User: The target is a bacterial PilZ domain-containing protein: MADSVDSMEKRRHQRRKVKITALLKMGIYLSGRGYAKDISLSGMCLVAPNLFKFIKQSQINDYLGAHIRIMFPSHALTVTGTLVRIDSAKGEGALAITNTSNDDAWQNICSG

The starting nanobody, numbered sequentially, is: EVQLVESGGGLVQAGGSLRLSCVASGILLDDFVSAWYRQPPGNERDWVATIFDSETYYADSVKGRFTVSRDNAKNTLYLQMNSLEPEDTATYYCWDTPNQIWGQGTLVTVSS

Computed backbone of the complex, before any changes:
């Protein structure tokens, strides 16, 4: 079994189901509380109805690509990334990760 | 250059109160997230309380007894601790994002 680039890339996108309380900020004044419902080395899906349900369908493209900052209090960990999908009906948003405050800690959380 | 300095710890009897302060220098406390953590003797560092914009969040063990606040004009984070219990004995640390730095800690000892 080879530890190929293809095998590493698959692990990078492999999603783990979780429920981790998350505090998030997007832009100057848009903030909310929710949780991550799944995570990977490269991304996560956030459930935050008090933030995402109030984004009108006509406004979604204005928020895609926005920088978003996530704090996980239970792990003293922050993650930043860009918003790549909003499902306003479900109150969910998907994030592509660009930086973490501790890559080793993030990797450990993602692997279980 | 960049420092968080905790103060206000000491010896107190069970049922007593203390107010901890954390003064930041070399950085401005962000209105994103500031938090208190504690490390009981011989144990791991535990989350205590977080302030996020105008909202506050608490660990179940301190909810209703502790209050976190922030004075941005004084660049200071506070933790008001009431109804102290021996289990609250710990070194208390403040933590700030985005700089992800810790203070040196202030020791709180609660005697029975």
């Amino acid at each position: 079994m080879a530890d190929s680039v293809d095998s590493m890339e698959k692990r990078r996108h492999q999603r783990r189901k979780v429920k981790i309380t998350a505090l998030l900020k997007m832009g100057i004044y848009l903030s909310g509380r929710g949780y991550a419902k799944d995570i990977s080395l490269s991304g996560m899906c956030l459930v935050a109805p008090n933030l995402f349900k109030f984004i009108k369908q006509s406004q979604i493209n204005d928020y895609l690509g926005a920088h978003i900052r996530i704090m996980f209090p239970s792990h003293a960990l922050t993650v930043t990334g860009t918003l790549v999908r909003i499902d306003s009906a479900k109150g969910e948003g998907a994030l592509a990760i660009t930086n973490t405050s501790n890559d080793d800690a993030w990797q450990n959380i993602c692997s279980g | 250059e960049v420092q968080l300095v905790e103060s206000g710890g000491g010896l107190v009897q069970a049922g007593g109160s203390l107010r901890l302060s954390c003064v930041a220098s070399g950085i401005l406390l962000d209105d994103f997230v500031s938090a208190w953590y504690r490390q009981p003797p011989g144990n791991e560092r535990d989350w205590v309380a977080t302030i996020f914009d105008s909202e506050t969040y608490y660990a179940d063990s301190v909810k209703g007894r502790f209050t976190v606040s922030r004075d941005n004009a004084k660049n200071t984070l506070y933790l008001q601790m009431n109804s102290l219990e021996p289990e609250d004995t710990a070194t208390y640390y403040c933590w700030d994002t985005p700089n992800q730095i810790w203070g040196q800690g202030t020791l709180v000892t609660v005697s029975s």

All structures and binding effects here are model predictions, not experimental findings.

Could the nanobody swaps Asp53→Tyr and Tyr57→Trp boost binding?

Expert: No, they are predicted to reduce it. Asp53 forms a salt bridge with target Lys25, and Tyr57 rests against target Leu23. The variant has no reliable pose; losing the charge pair may contribute.

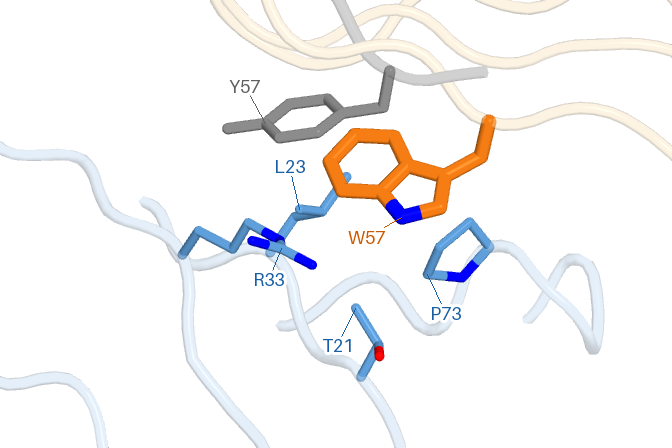
Tyr57→Trp near target Leu23 and Arg33, with the old side chain gray, the new one orange and target residues blue. Here and below, any dashes link polar atoms that lie close in one sampled model; the discussion ignores those that don't recur across predictions.

User: Is the variant with Asp30→Arg and Thr97→Ile a poorer binder than the baseline?

Expert: Yes, a poorer one in the model, with no clear placement. Asp30 has no lasting contact and Thr97 only grazes target Thr78, so the contacts explain little.

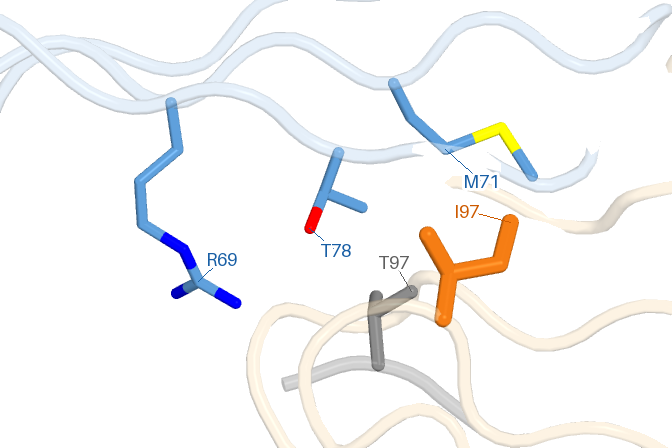
Thr97→Ile near target Arg69, Met71 and Thr78.

User: Does Thr97→Ile with Gln100→Ile represent an improvement?

Expert: No, a predicted regression. Gln100 lies against target Ser101, and Thr97 beside target Thr78. The pose becomes uncertain, perhaps because isoleucines make poor partners for those hydroxyl groups.

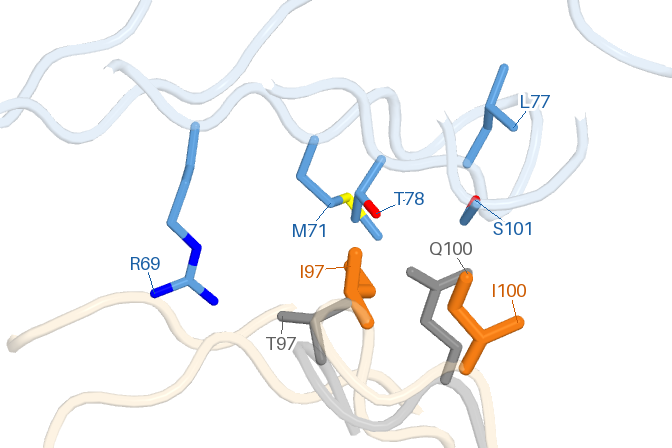
Gln100→Ile and Thr97→Ile near target Thr78 and Ser101.

User: Could Gln100→Tyr strengthen binding?

Expert: No, it is expected to weaken it, and no dependable pose emerges. Glutamine's flexible amide may fit against target Ser101 better than a rigid ring or a branched hydrocarbon.

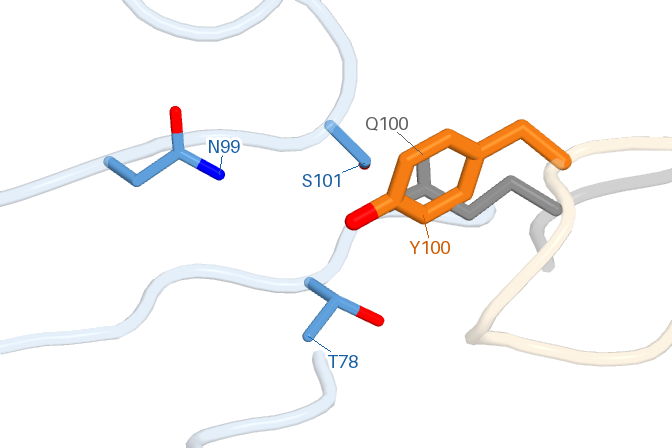
Gln100→Tyr near target Asn99 and Ser101.

User: Does Phe52→Tyr make a poorer binder?

Expert: Yes, by prediction. Phe52, in CDR2, covers target Leu23, Leu24 and Lys25. Tyrosine leaves the docking unresolved, possibly because its hydroxyl is hard to accommodate on this largely nonpolar patch.

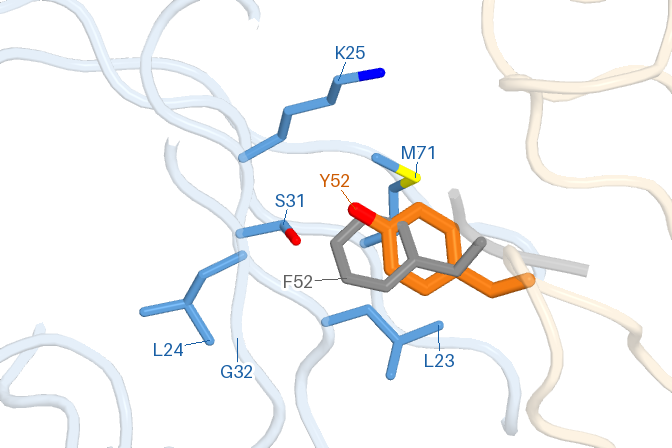
Phe52→Tyr near target Leu23, Leu24 and Lys25.

User: Is Phe32→Asn an improvement?

Expert: Yes, a predicted improvement, and it becomes the baseline. Phe32, in CDR1, leans on target Arg69, whereas asparagine makes no steady contact. The benefit seems indirect: Thr97 gains a hydrogen bond to target Thr78, and Arg69 now meets the binder's Phe52 and Asp53.

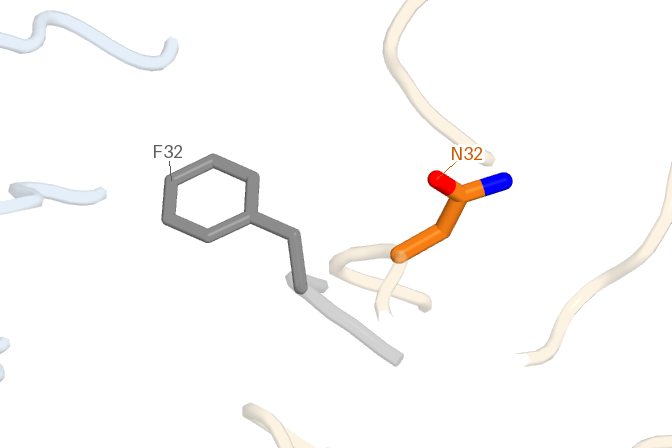
Phe32→Asn, with no target residue close enough to draw.

User: Could Phe52→Tyr with Asp53→Phe boost binding?

Expert: No, modelled binding falls sharply, with no credible pose. Phenylalanine cannot keep Asp53's salt bridge, now with target Arg69, and tyrosine at 52 is already unfavorable alone.

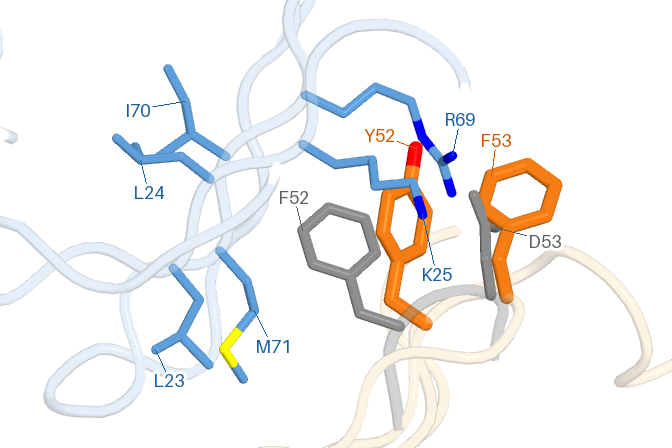
Phe52→Tyr and Asp53→Phe near target Leu23, Lys25 and Arg69.

User: Is the variant with Ala59→Tyr and Thr97→Ile weaker than the baseline?

Expert: Yes, it is predicted to be much weaker and cannot be placed reliably. Ala59 has no persistent contact, but Thr97 hydrogen-bonds to target Thr78. Isoleucine's side chain cannot, which may account for part of the loss.

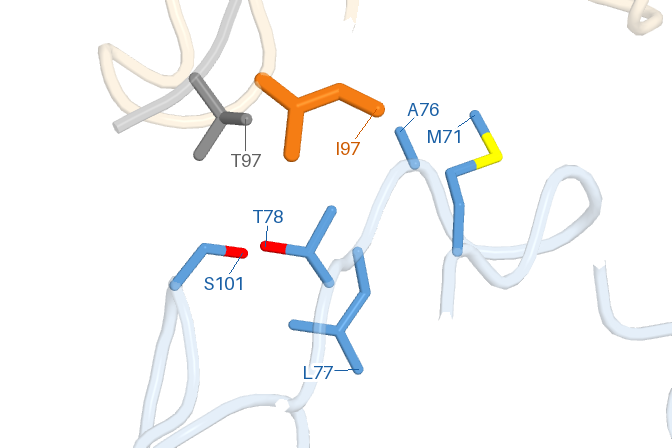
Thr97→Ile near target Met71, Thr78 and Ser101.

User: Do Val33→Gln and Glu55→Gln improve binding?

Expert: No, the model shows a regression. Val33 sits against target Met71, while Gln33 only skims target Arg69 and Thr78. Glu55 brushes target Lys25 and Ser31; Gln55 brushes just Ser31. Thr50 reaches Met71 and Asp53 hydrogen-bonds to Ser31, but these gains apparently do not offset losing Val33's packing and Thr97's hydrogen bond.

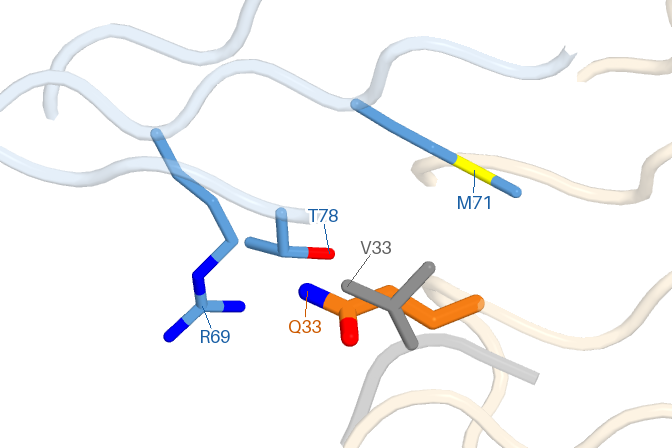
Val33→Gln near target Arg69, Met71 and Thr78.

User: Could Asp53→Gln and Tyr57→Asp tighten binding?

Expert: No, they are expected to loosen it greatly, leaving the pose uncertain. The swaps remove both the charge paired with target Arg69 and the ring against target Leu23, and either could matter.

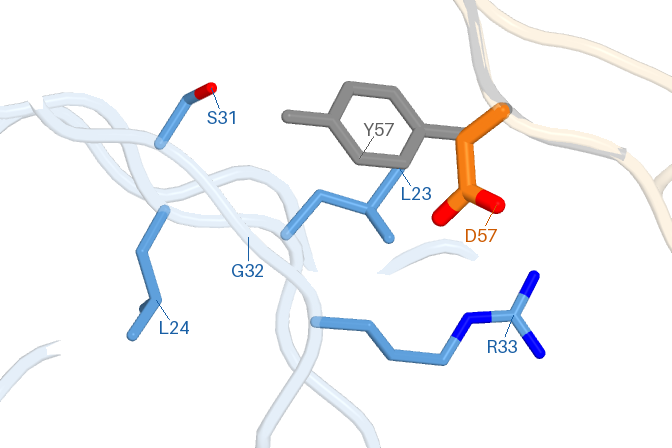
Tyr57→Asp near target Leu23 and Arg33.

User: Is Val33→Arg a poorer binder?

Expert: Yes, far poorer in the prediction, with no settled pose. A long, charged side chain probably suits valine's nonpolar spot on target Met71 badly, especially with target Arg69 nearby.

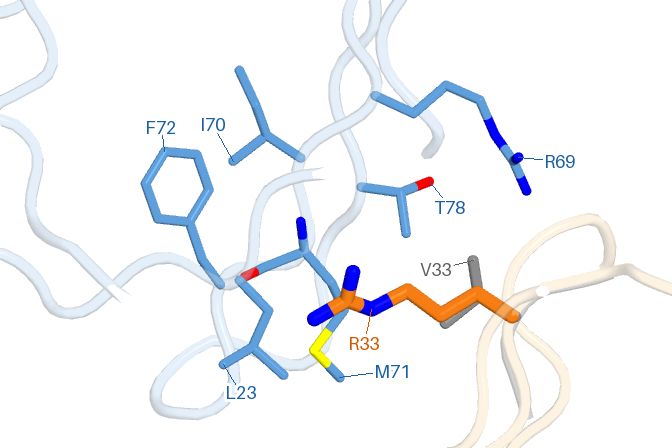
Val33→Arg near target Arg69 and Met71.

User: Does Phe52→Glu with Asp53→Tyr represent an improvement?

Expert: No, a large computed regression, without a trustworthy pose. The ring covering target Leu23 and Leu24 goes, as does Asp53's salt bridge to target Arg69. Moving the negative charge along by one residue seems no substitute.

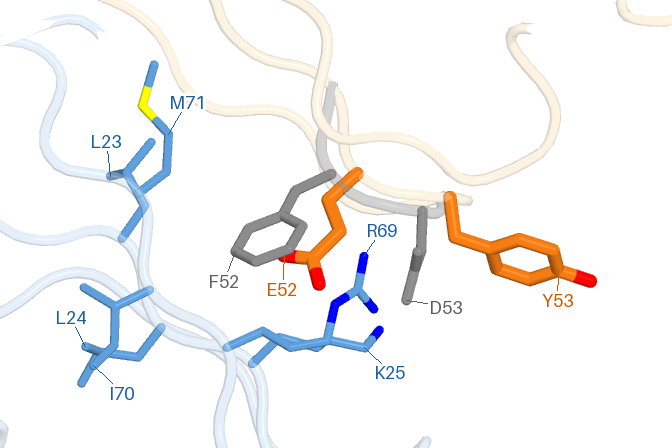
Phe52→Glu and Asp53→Tyr near target Leu23, Lys25 and Arg69.

User: Could Asp53→Tyr with Trp95→Tyr raise affinity?

Expert: No, predicted affinity drops steeply and the docking is unclear. Trp95, in CDR3, spans target Met71 and Ala76, which a smaller ring may cover less well. Asp53's salt bridge also goes, so the cause is ambiguous.

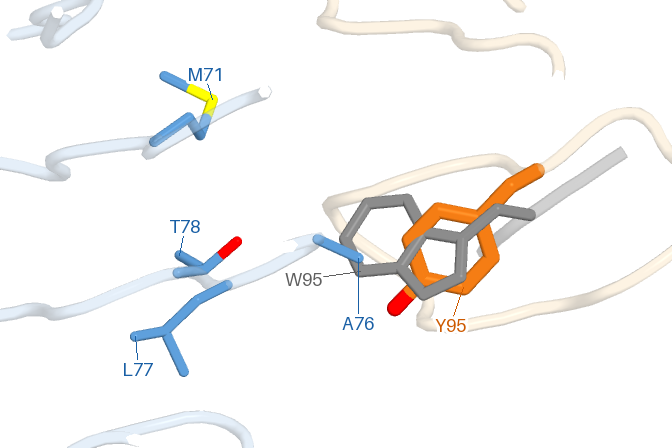
Trp95→Tyr near target Met71 and Ala76.

User: Is Tyr58→Phe weaker than the baseline?

Expert: No, it is about equivalent in the model, so the baseline stays. Both residues hydrogen-bond to target Arg33 through their backbone, making the hydroxyl look dispensable.

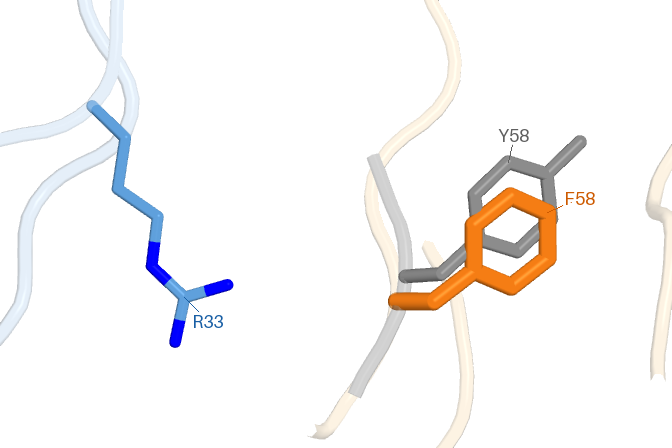
Tyr58→Phe near target Arg33.

User: Is Tyr57→Pro an improvement?

Expert: No, a severe predicted regression, with no convincing pose. Proline removes the aromatic ring from target Leu23 and may distort the backbone beside Tyr58's hydrogen bond.

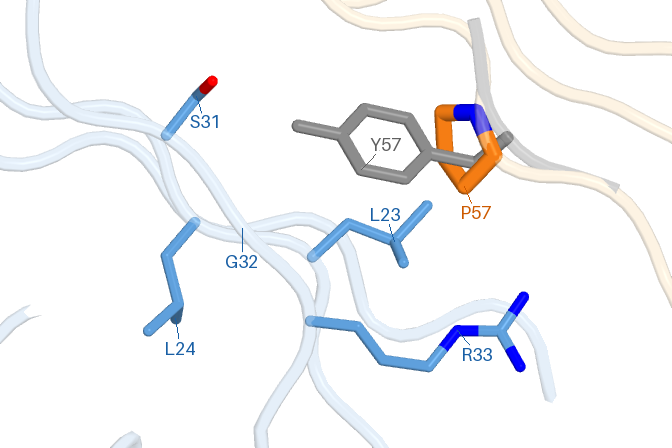
Tyr57→Pro near target Leu23 and Arg33.

User: Could Phe52→Trp and Tyr57→Trp boost binding?

Expert: Yes, they are predicted to, and both join the baseline. Trp52 keeps target Leu23, Lys25 and Arg69, trading Leu24 for Ile70 and Met71, while Trp57 stays on Leu23. Glu55 gains a salt bridge to target Lys25 and a hydrogen bond to Ser31. Broader rings plausibly cover the nonpolar surface better, though neither swap can be credited alone.

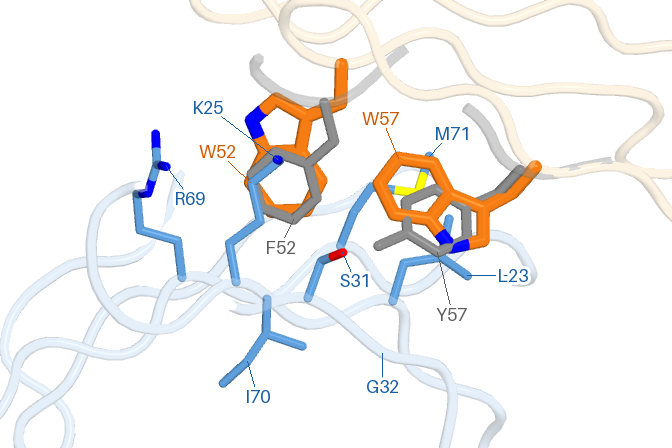
Phe52→Trp and Tyr57→Trp near target Leu23, Lys25 and Met71.

User: Is the variant with Tyr58→Trp and Thr97→His a poorer binder?

Expert: No, it is computed to be roughly equivalent, and neither swap is kept. Trp58 retains the backbone bond to target Arg33. Thr97 now only grazes target Thr78 and Ser101; histidine presses on both and hydrogen-bonds to Thr78, yet these contacts bring no clear gain.

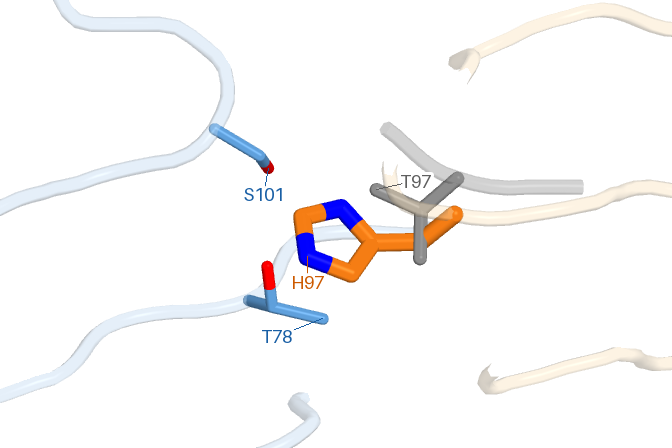
Thr97→His near target Thr78 and Ser101.

User: Does Val33→Ile with Thr97→Glu represent an improvement?

Expert: Yes, a predicted improvement, and both are kept. Ile33 restores packing on target Met71, which Val33 only skims in the baseline. Glu97 turns threonine's glancing contact into packing and a hydrogen bond with target Thr78, and adds a salt bridge to target Arg69. Either or both may outweigh Trp52 losing target Ile70.

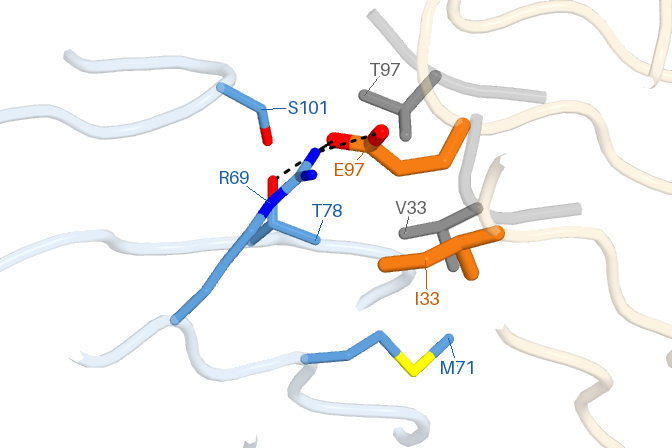
Thr97→Glu and Val33→Ile near target Arg69, Met71 and Thr78.

User: Which design is best overall?

Expert: The one carrying Phe32→Asn, Val33→Ile, Phe52→Trp, Tyr57→Trp and Thr97→Glu. It is predicted to bind far better than the start, with a confidently modelled interface: EVQLVESGGGLVQAGGSLRLSCVASGILLDDNISAWYRQPPGNERDWVATIWDSETWYADSVKGRFTVSRDNAKNTLYLQMNSLEPEDTATYYCWDEPNQIWGQGTLVTVSS

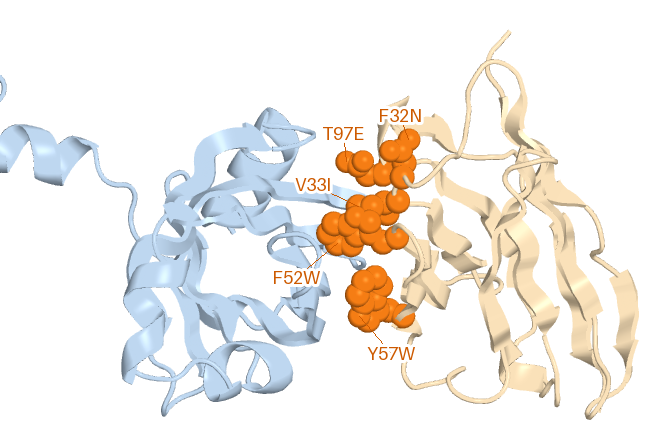
The final complex, with the target pale blue, the binder pale orange and the changed side chains as orange spheres.

User: What does this target want from a binder?

Expert: The predictions favor nonpolar cover for its exposed strands: binder Trp52, Trp57 and Thr50 on target Leu23, Ile33 and Trp95 on target Met71, and Trp95 and Trp102 on target Ala76. Framework Tyr37 and Trp47 meet target Pro73, with Tyr37 hydrogen-bonding to its backbone.

They also favor acidic partners for the target's basic residues: Glu55 for Lys25, Asp60 for Arg33, and Glu97 for Arg69, where it also bonds to target Thr78. Binder position 58 works through its backbone and tolerates different aromatics, while 32 does better with asparagine than phenylalanine.

They disfavor arginine at binder position 33, tyrosine at 52 or 100, and proline at 57. Variants with glutamine at 33, isoleucine at 97 or a replacement for Asp53 also fare worse, though those swaps always come paired with another.